Q: What surface of the target does this 86-residue minibinder cover? The target is a polymerase/histidinol phosphatase N-terminal domain-containing protein from Anaerolineae.

Target: MKDNSRTIKAEFHCHTVCSPDSSNQLRPLIHTAHERGLSRLAITDHNKIGCALKAKEIDPELIVVGEEILTTGGELLAYYLSEEIPARLSPMETIERLKKQGAFIAVPHPFDIRRHGWKMDVLLEILPHVDALEVFNARCLRGGLNDRALAFAQEKGMRMQAGSDAHSLVELGLAMVELPAFDNPDELRAALEAGQISGRLLSPWDHLKASASIAFGKVISRK

Starting binder: DDDDDDDDDDDLDEMLDFLRYRYNFLRESFEAVILWLREELKKTKNPKYVKLIRKLIKFLKKLFSKPQKKYNKIYRAIKRRKEKRR

Computed backbone of the complex, before any changes:
């Protein structure tokens, strides 16, 4: 049983070298997470869980195995996966497979259409089937997208979370949730009810630096 | 039954996803800087800085056009390979 009077800091949205657009190596990422006071780090690579699984082996207490999944309707975040979900399934088929694993399901950057956000009619259809909304994403280019997500989550009574969407190490922890400790999806659902979100947007120059880092770094995709 | 064709289609889809994520990431970075420069343009009245900011925006748009053309070329080539394998 967790001591709910204590809180921890958690990052719910970050990428590694298993994502085409990130250079984050696992051990430096884990080291950085500890330096920044994170007690939980969800690794949510694009449509892959392999790096999350390896990171979990390295640091089982820190790492939550997750995935950022591209569906035909928009992106989903998921936590506590044992099986990878492929890209390009329908939203409901993706959700059904995630529920069969008992995964926690969130909607990242829901109104950021340029980054696979959701049309309202489809978002409303899936909303009863997901656990939380990402109301702050540090990579949103305009704060208005985050404001809209927050207002929507409040209107619908949804659990709220935040993430840096880190693709480089400097980004890790730009957005955090401070919440009671959790070790499974049900505890996470409960812990988020007491969650406190903090965050700041990534600067335009750090966006460019991250892209330059990918262009000059060699990222070897595993096969 | 040997399923090389299905495996090859999955490889091409993974290659398309890889390219799309990298291209979109680069595009997002250019858009972040251009957006910031447009907000700075609204704030400044100094004619020297107005000219500089407009030149920087124009330069960034021109600079991004090269990877955009490269992405489109590769994307079309992969789509043609998928069509031939059907």
């Amino acid at each position: 049983m967790k001591d709910n009077s204590r809180t921890i800091k958690a990052e719910f949205h970050c990428h590694t070298v298993c994502s085409p657009d990130s250079s984050n190596q696992l051990r430096p990422l884990i080291h950085t997470a500890h330096e920044r006071g994170l007690s939980r780090l969800a690794i949510t690579d694009h449509n892959k869980i392999g790096c999350a699984l390896k990171a979990k082996e390295i640091d089982p207490e820190l790492i939550v195995v997750g995935e950022e999944i591209l569906t035909t309707g928009g992106e989903l975040l998921a936590y506590y996966l044992s099986e990878e979900i492929p890209a390009r399934l329908s939203p409901m088929e993706t959700i059904e497979r995630l529920k069969k694993q008992g995964a926690f399901i969130a909607v990242p950057h829901p109104f950021d259409i340029r980054r696979h956000g959701w049309k309202m009619d489809v978002l409303l259809e899936i909303l009863p089937h997901v656990d939380a909304l990402e109301v702050f994403n540090a990579r949103c280019l305009r704060g208005g997208l985050n404001d809209r997500a927050l207002a929507f989550a409040q209107e619908k009574g949804m659990r709220m979370q935040a993430g840096s969407d880190a693709h480089s190490l400097v980004e890790l922890g730009l957005a955090m949730v401070e919440l009671p400790a959790f070790d499974n999806p049900d505890e996470l659902r409960a812990a988020l009810e007491a969650g406190q979100i903090s965050g700041r947007l990534l600067s335009p120059w750090d966006h460019l630096k991250a892209s330059a880092s990918i262009a000059f770094g060699k990222v070897i995709s595993r096969k | 039954d040997d399923d090389d064709d299905d495996d090859d289609d999955d490889d091409l889809d993974e290659m398309l996803d890889f390219l799309r994520y990298r291209y979109n990431f680069l595009r997002e970075s250019f858009e972040a800087v251009i957006l910031w420069l447009r907000e700075e343009l609204k704030k400044t009245k100094n004619p020297k800085y107005v000219k500089l900011i407009r030149k920087l925006i124009k330069f960034l748009k021109k600079l991004f056009s090269k990877p955009q053309k490269k992405y489109n070329k590769i994307y079309r080539a992969i789509k043609r390979r998928k069509e031939k394998r059907r």

A: The binder's first helix lies across a target helix, from Pro204 to Ile214, and neighbouring loops bearing Pro20 and several arginines. All structures and binding outcomes here come from computation, not experiment. Each round changes the template, meaning the best binder so far.

Q: Can you tell me whether Val33→Arg improves the binder's affinity?

A: No, predicted affinity drops sharply. Valine sits against the target's Pro204, Trp205 and Leu208, a nonpolar patch that probably suits a charge poorly. The binder adopts a different pose, with arginine reaching target Glu171 and His207 but lying near the similarly charged Arg139.

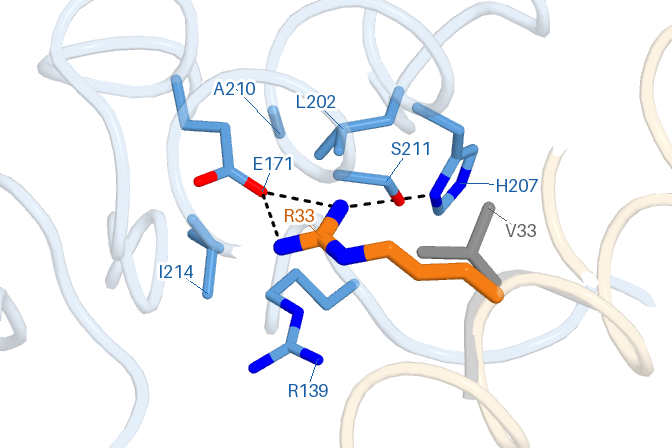
Val33→Arg, with the old binder laid onto the new pose: old side chain gray, new one orange, and target residues, including Arg139, Glu171 and His207, blue. Here and below, any dashes link polar atoms that lie close in one sampled model; the text follows the consensus of the predictions, so the two can differ.

Q: Is the variant with Arg22→Gln, Leu35→Gln and Trp36→Gln a poorer binder than the template?

A: Yes, it is predicted to be far poorer. In the template, Arg22 touches target Pro20, Leu35 meets target Leu141 and Arg142, and Trp36 covers target Pro204 and Trp205. The variant cannot be placed reliably, so lost nonpolar packing is only a plausible cause.

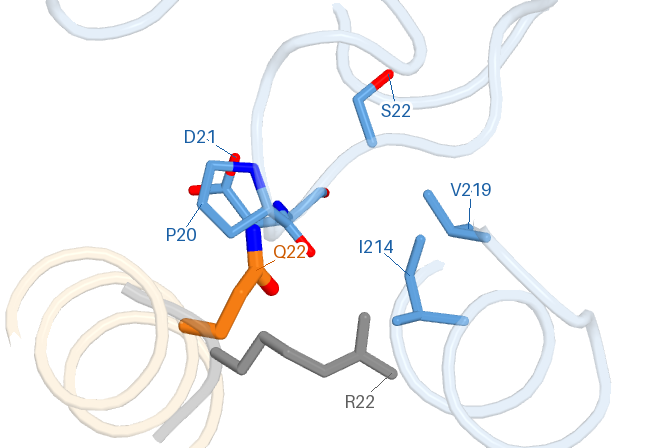
Arg22→Gln near target Pro20 and Ile214, with the variant laid onto the earlier pose.

Q: Does Ser29→Gly reduce binding?

A: No, it increases predicted binding and enters the template. Serine touches target His207 and Leu208 and hydrogen-bonds to Ser211 and the His207 backbone. Glycine simply bonds to target Ser211 through its backbone. Removing the side chain may let the helices fit together more comfortably.

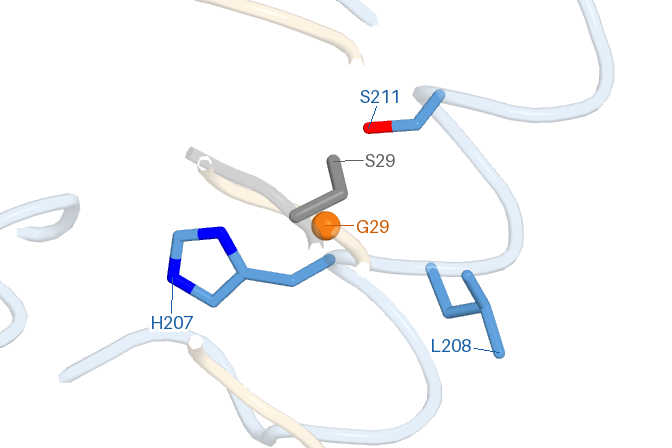
Ser29→Gly beside target His207, Leu208 and Ser211.

Q: Would Tyr21→Lys, Arg22→Asp, Phe25→Lys and Ala32→Tyr leave it binding any differently?

A: Yes, it is expected to bind far more weakly, and no dependable pose emerges. The template's Tyr21 rests on target Pro20 and His46, while its Phe25 nestles among target Asp21, Arg139, His167, Ala210, Ser211 and Ile214. Trading these rings for charges could be costly, as could the charge reversal at 22 or the bulk at 32.

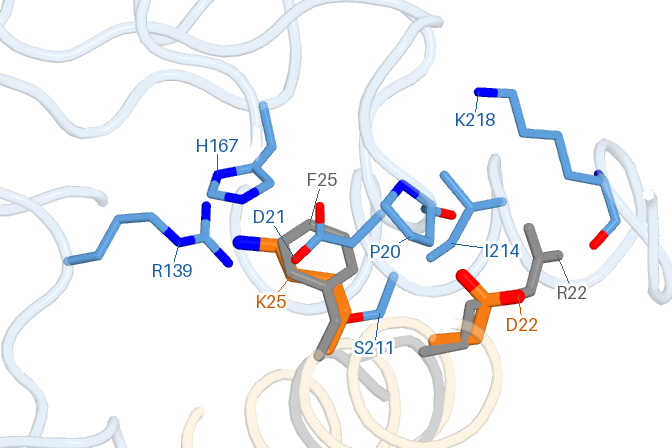
Phe25→Lys and Arg22→Asp near target Pro20, Arg139 and Ile214, with the variant laid onto the earlier pose.

Q: Do Glu14→Asp, Phe18→Asn and Tyr49→Lys improve affinity?

A: Yes, computed affinity improves, and all three are carried forward. Position 14 loses its salt bridge to target Arg222, position 18 keeps target Pro20 but leaves Lys218, and position 49 has no lasting contact either way. Binder Tyr21 switches its hydrogen bond from target Asn47 to Glu75. These contacts don't clearly explain the gain.

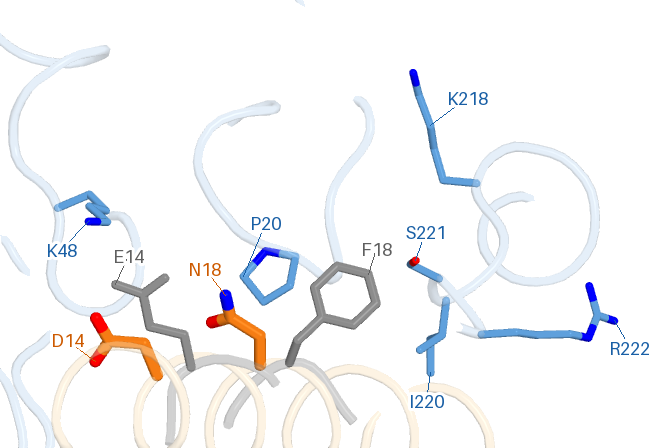
Phe18→Asn and Glu14→Asp with target Pro20, Lys218 and Arg222.

Q: Do Tyr21→Glu, Phe25→Ile, Glu31→Arg and Leu35→Val make a poorer binder?

A: Yes, a much poorer one in the predictions. The new Glu21 lies near target Asp21 and Glu75, and Arg31 replaces a salt bridge to target Arg114 with a like charge, so repulsion probably contributes. Binder Ile25 also covers less of the target helix, and Val35 falls short of target Leu141 and Arg142.

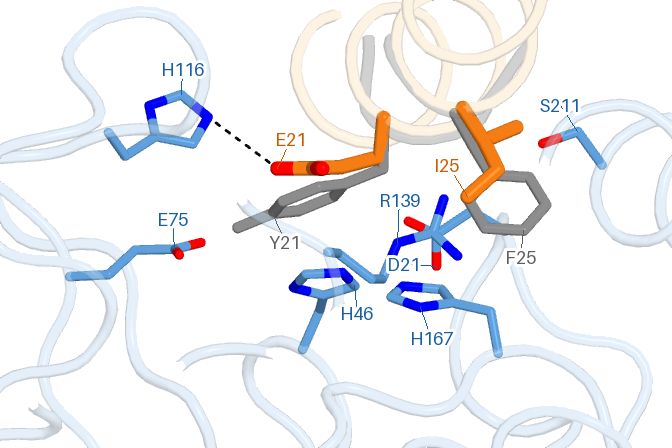
Phe25→Ile and Tyr21→Glu among target Asp21, His46, Glu75 and Arg139.

Q: Do Phe25→Met, Leu26→Trp, Ala32→Lys and Val33→Leu reduce binding?

A: Yes, they reduce modelled binding. Methionine keeps most of the ring's contacts, and tryptophan and lysine find new partners. However, binder Leu33 only grazes target Pro204 and Leu208, Phe30 leaves target Leu208, and Gly29 bonds to target His207 instead of Ser211. The added bulk may disturb the fit between helices.

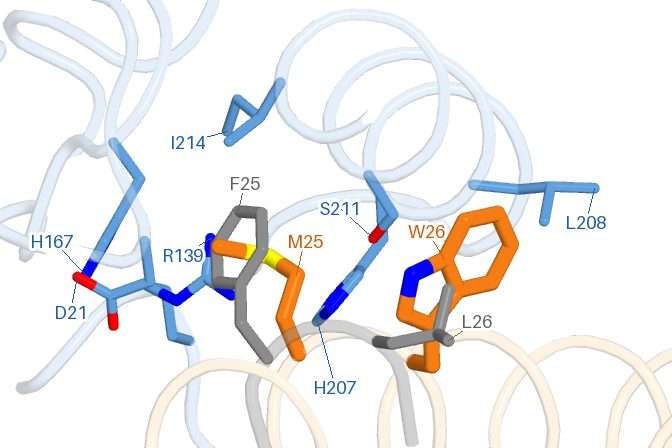
Phe25→Met and Leu26→Trp with target Arg139, His167, Ser211 and Ile214.

Q: Would Arg22→Val make any difference to binding?

A: No, essentially none is predicted, and the template stays. Valine gives up contact with target Ile220 and a hydrogen bond to the Pro20 backbone but still rests against that proline, suggesting the bond is dispensable.

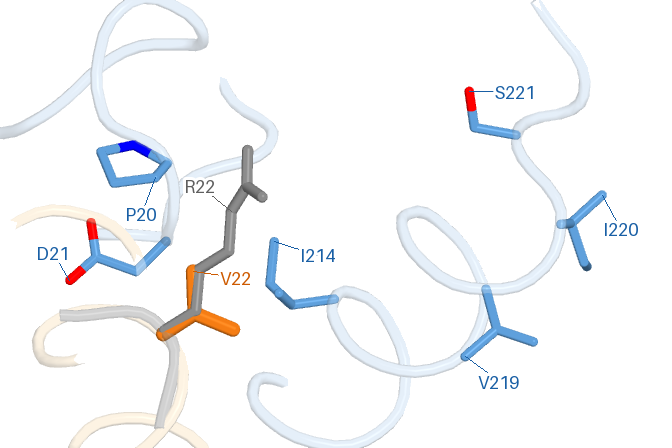
Arg22→Val near target Pro20 and Ile220.

Q: Does affinity improve with Tyr21→Leu, Glu31→Met and Ala32→Ile?

A: No, predicted affinity falls steeply. Leucine still touches target Pro20 and His46 but cannot hydrogen-bond to Glu75, and methionine forfeits the bridge to target Arg114. Isoleucine trades target His207 for Leu141 and Arg142. The pose shifts and binder Phe25 and Leu26 lose contacts with the target helix, perhaps through crowding at 32.

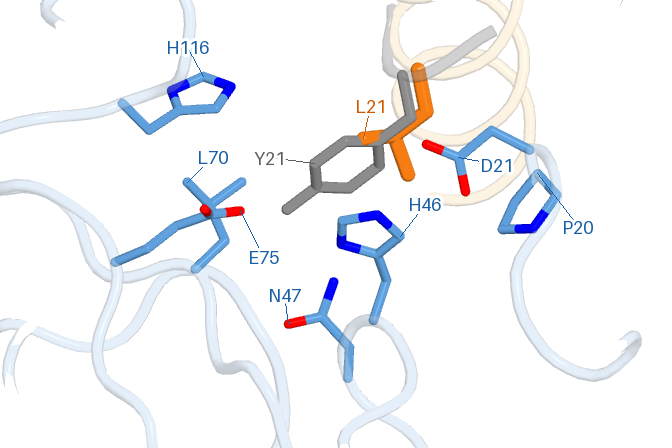
Tyr21→Leu beside target Pro20, His46 and Glu75.

Q: Is the Glu28→Asp variant a poorer binder?

A: No, it is modelled as equivalent, and isn't kept. The shorter acid leaves target Arg115 and the Arg139 salt bridge to touch Leu141. Binder Glu31 gains a bridge to target Arg142, which may compensate.

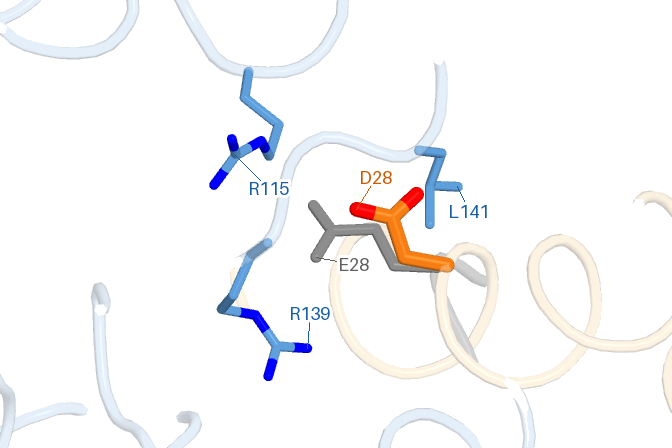
Glu28→Asp with target Arg115, Arg139 and Leu141.

Q: Is binding reduced by Asp17→Phe, Phe25→Asn and Leu26→Phe?

A: Yes, computed binding is greatly reduced. Position 17 swaps its salt bridge with target Arg88 for contact with Leu70, and position 26 moves from target Ser211 to Ala215. Asparagine hydrogen-bonds to target Arg139 but abandons His167, Ala210 and Ile214, probably a poor exchange for the ring's packing.

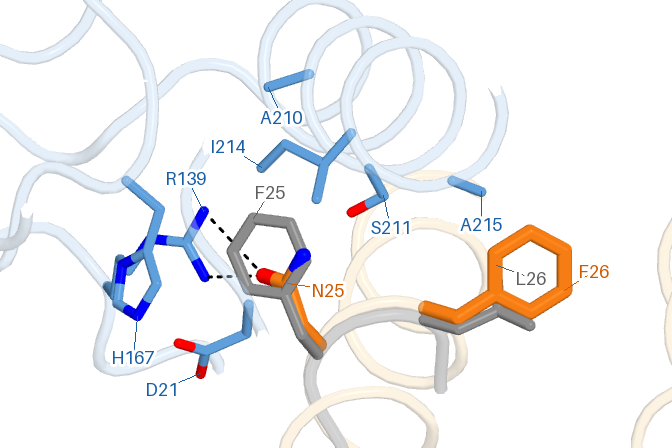
Phe25→Asn and Leu26→Phe among target Arg139, Ser211, Ile214 and Ala215.

Q: Would the binder behave any differently with Glu31→Gln?

A: No, predicted binding is about the same, so the template keeps glutamate. Its salt bridge to target Arg114 gives way to glancing contact with Arg114 and Leu141, so that bridge seems to add little.

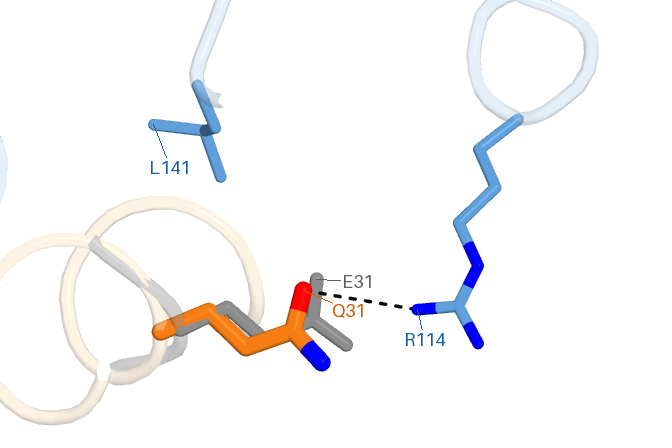
Glu31→Gln beside target Arg114 and Leu141.

Q: Can you tell me whether Arg20→Leu, Arg22→Val, Asn24→Arg and Arg27→Ala improve affinity?

A: Yes, modelled affinity improves, and all four join the template. Alanine removes a positive charge beside target Arg114, but the new Arg24 puts one against that same residue, so charge relief is an uncertain explanation. Position 20 still only brushes target His116. Val22, neutral alone in an earlier round, meets target Pro20 and Lys218, while binder Leu26 gains contact with target Ile214.

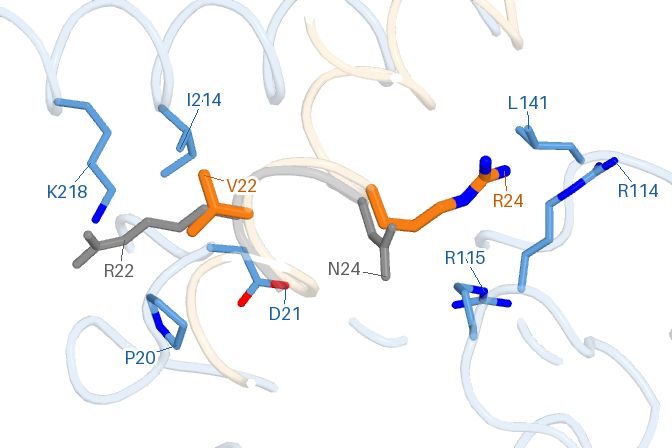
Arg22→Val and Asn24→Arg with target Pro20, Arg114 and Lys218.

Q: Is the variant with Asp13→Ser, Asp14→Glu and Phe25→Ser poorer than this template?

A: Yes, it is predicted to be poorer. Positions 13 and 14 lose their bridges to target Arg88, though Glu14 finds target Lys48. Ser25 keeps the backbone bond to target Ser211 but none of the ring's packing, which is a likely cost.

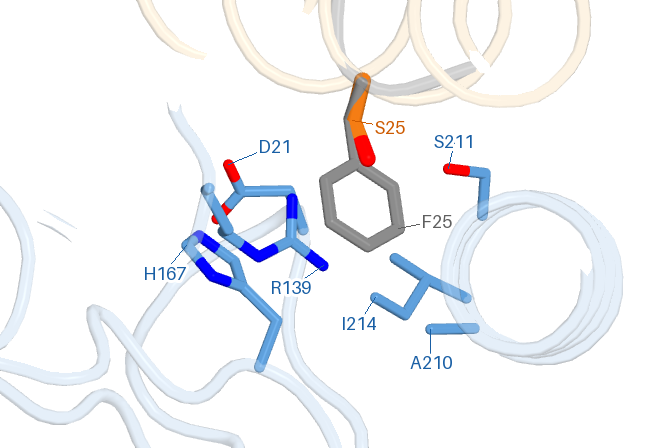
Phe25→Ser among target Asp21, Arg139, His167 and Ile214.

Q: Do Asp17→Tyr, Asn18→Leu and Arg24→Glu reduce binding?

A: Yes, expected binding declines. Tyrosine lies against target Leu70 and Arg88 without aspartate's salt bridge, and leucine touches target Pro20 as asparagine does. Glutamate, despite its complementary charge, only skims target Arg114, where arginine makes fuller contact. Either loss could matter.

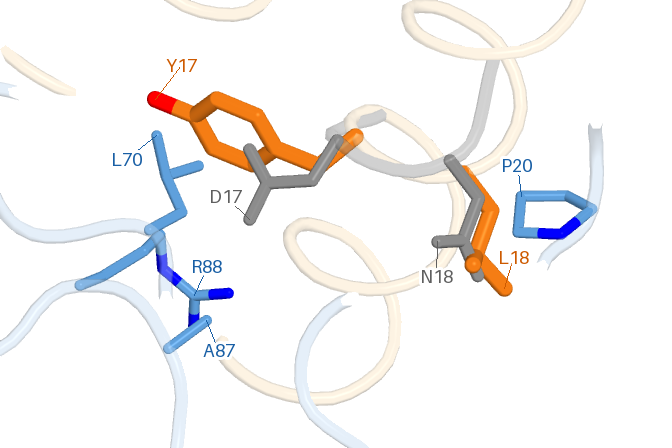
Asp17→Tyr and Asn18→Leu near target Pro20, Leu70 and Arg88.

Q: Would Asp13→Gln leave it binding any differently?

A: No, computed binding is essentially level, and the template stands. Binder positions 10, 13 and 14 all lose salt bridges to target Arg88, which suggests these contribute little.

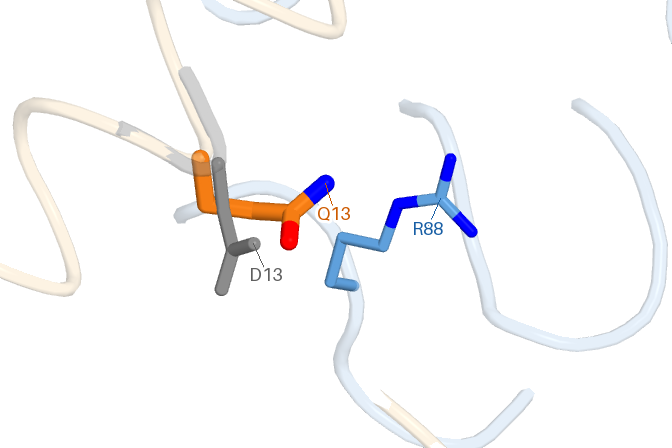
Asp13→Gln beside target Arg88.

Q: Do Asp10→Gln, Asp13→Gln and Ala32→Trp improve affinity?

A: No, predicted affinity drops a long way. Bridges to target Arg88 vanish, but the previous round tolerates that, so suspicion falls on tryptophan. It exchanges target His207 for Leu141 and Arg142, while binder Leu26 loses target Ile214 and Ala215, as though the helices are wedged apart.

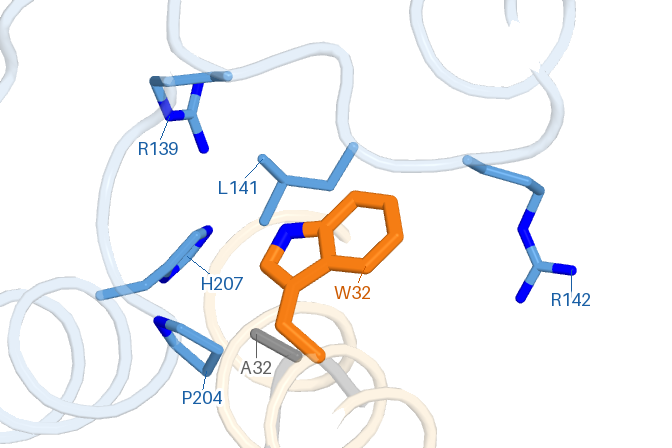
Ala32→Trp among target Leu141, Arg142, Pro204 and His207.

Q: Which design is best overall?

A: The template carrying Glu14→Asp, Phe18→Asn, Arg20→Leu, Arg22→Val, Asn24→Arg, Arg27→Ala, Ser29→Gly and Tyr49→Lys. It is predicted to bind far better than the starting design, with a confidently modelled interface.

Final binder: DDDDDDDDDDDLDDMLDNLLYVYRFLAEGFEAVILWLREELKKTKNPKKVKLIRKLIKFLKKLFSKPQKKYNKIYRAIKRRKEKRR

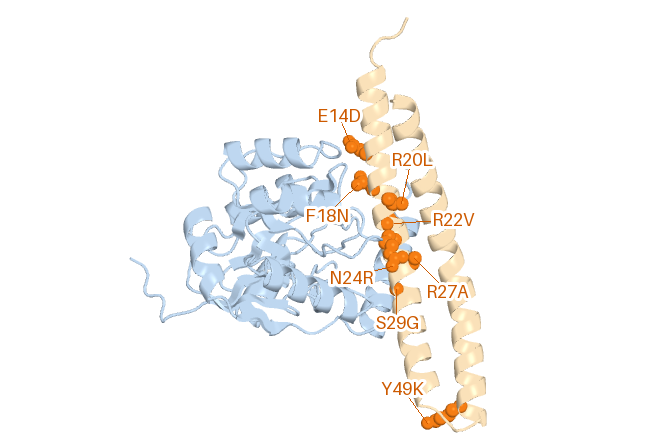
The final complex, with the target pale blue, the binder pale orange and side chains that differ from the start as orange spheres.

Q: What does this target want from a binder?

A: The predictions favor a close-fitting helix with aromatic anchors. Binder Phe25 fills the site between target Arg139, His167 and Ile214, and binder Tyr21 covers target Pro20 and His46 while bonding to Glu75. Every variant replacing either ring fares worse, though always alongside other changes.

Facing target Pro204, His207 and Ser211, they favor small residues: glycine at 29, which helps by itself, and apparently alanine at 32, whose larger replacements appear only in losing combinations. Nonpolar Val33 suits the patch around target Trp205 and Leu208, and binder Leu35 and Trp36 extend the packing.

Binder acids at 17, 28 and 31 complement the target's arginines, although single changes at 28 and 31 are tolerated, as they are at 13 and 22. The predictions argue against arginine at 33 and, less directly, against bulk at 32, an acid at 21, or giving up either aromatic anchor.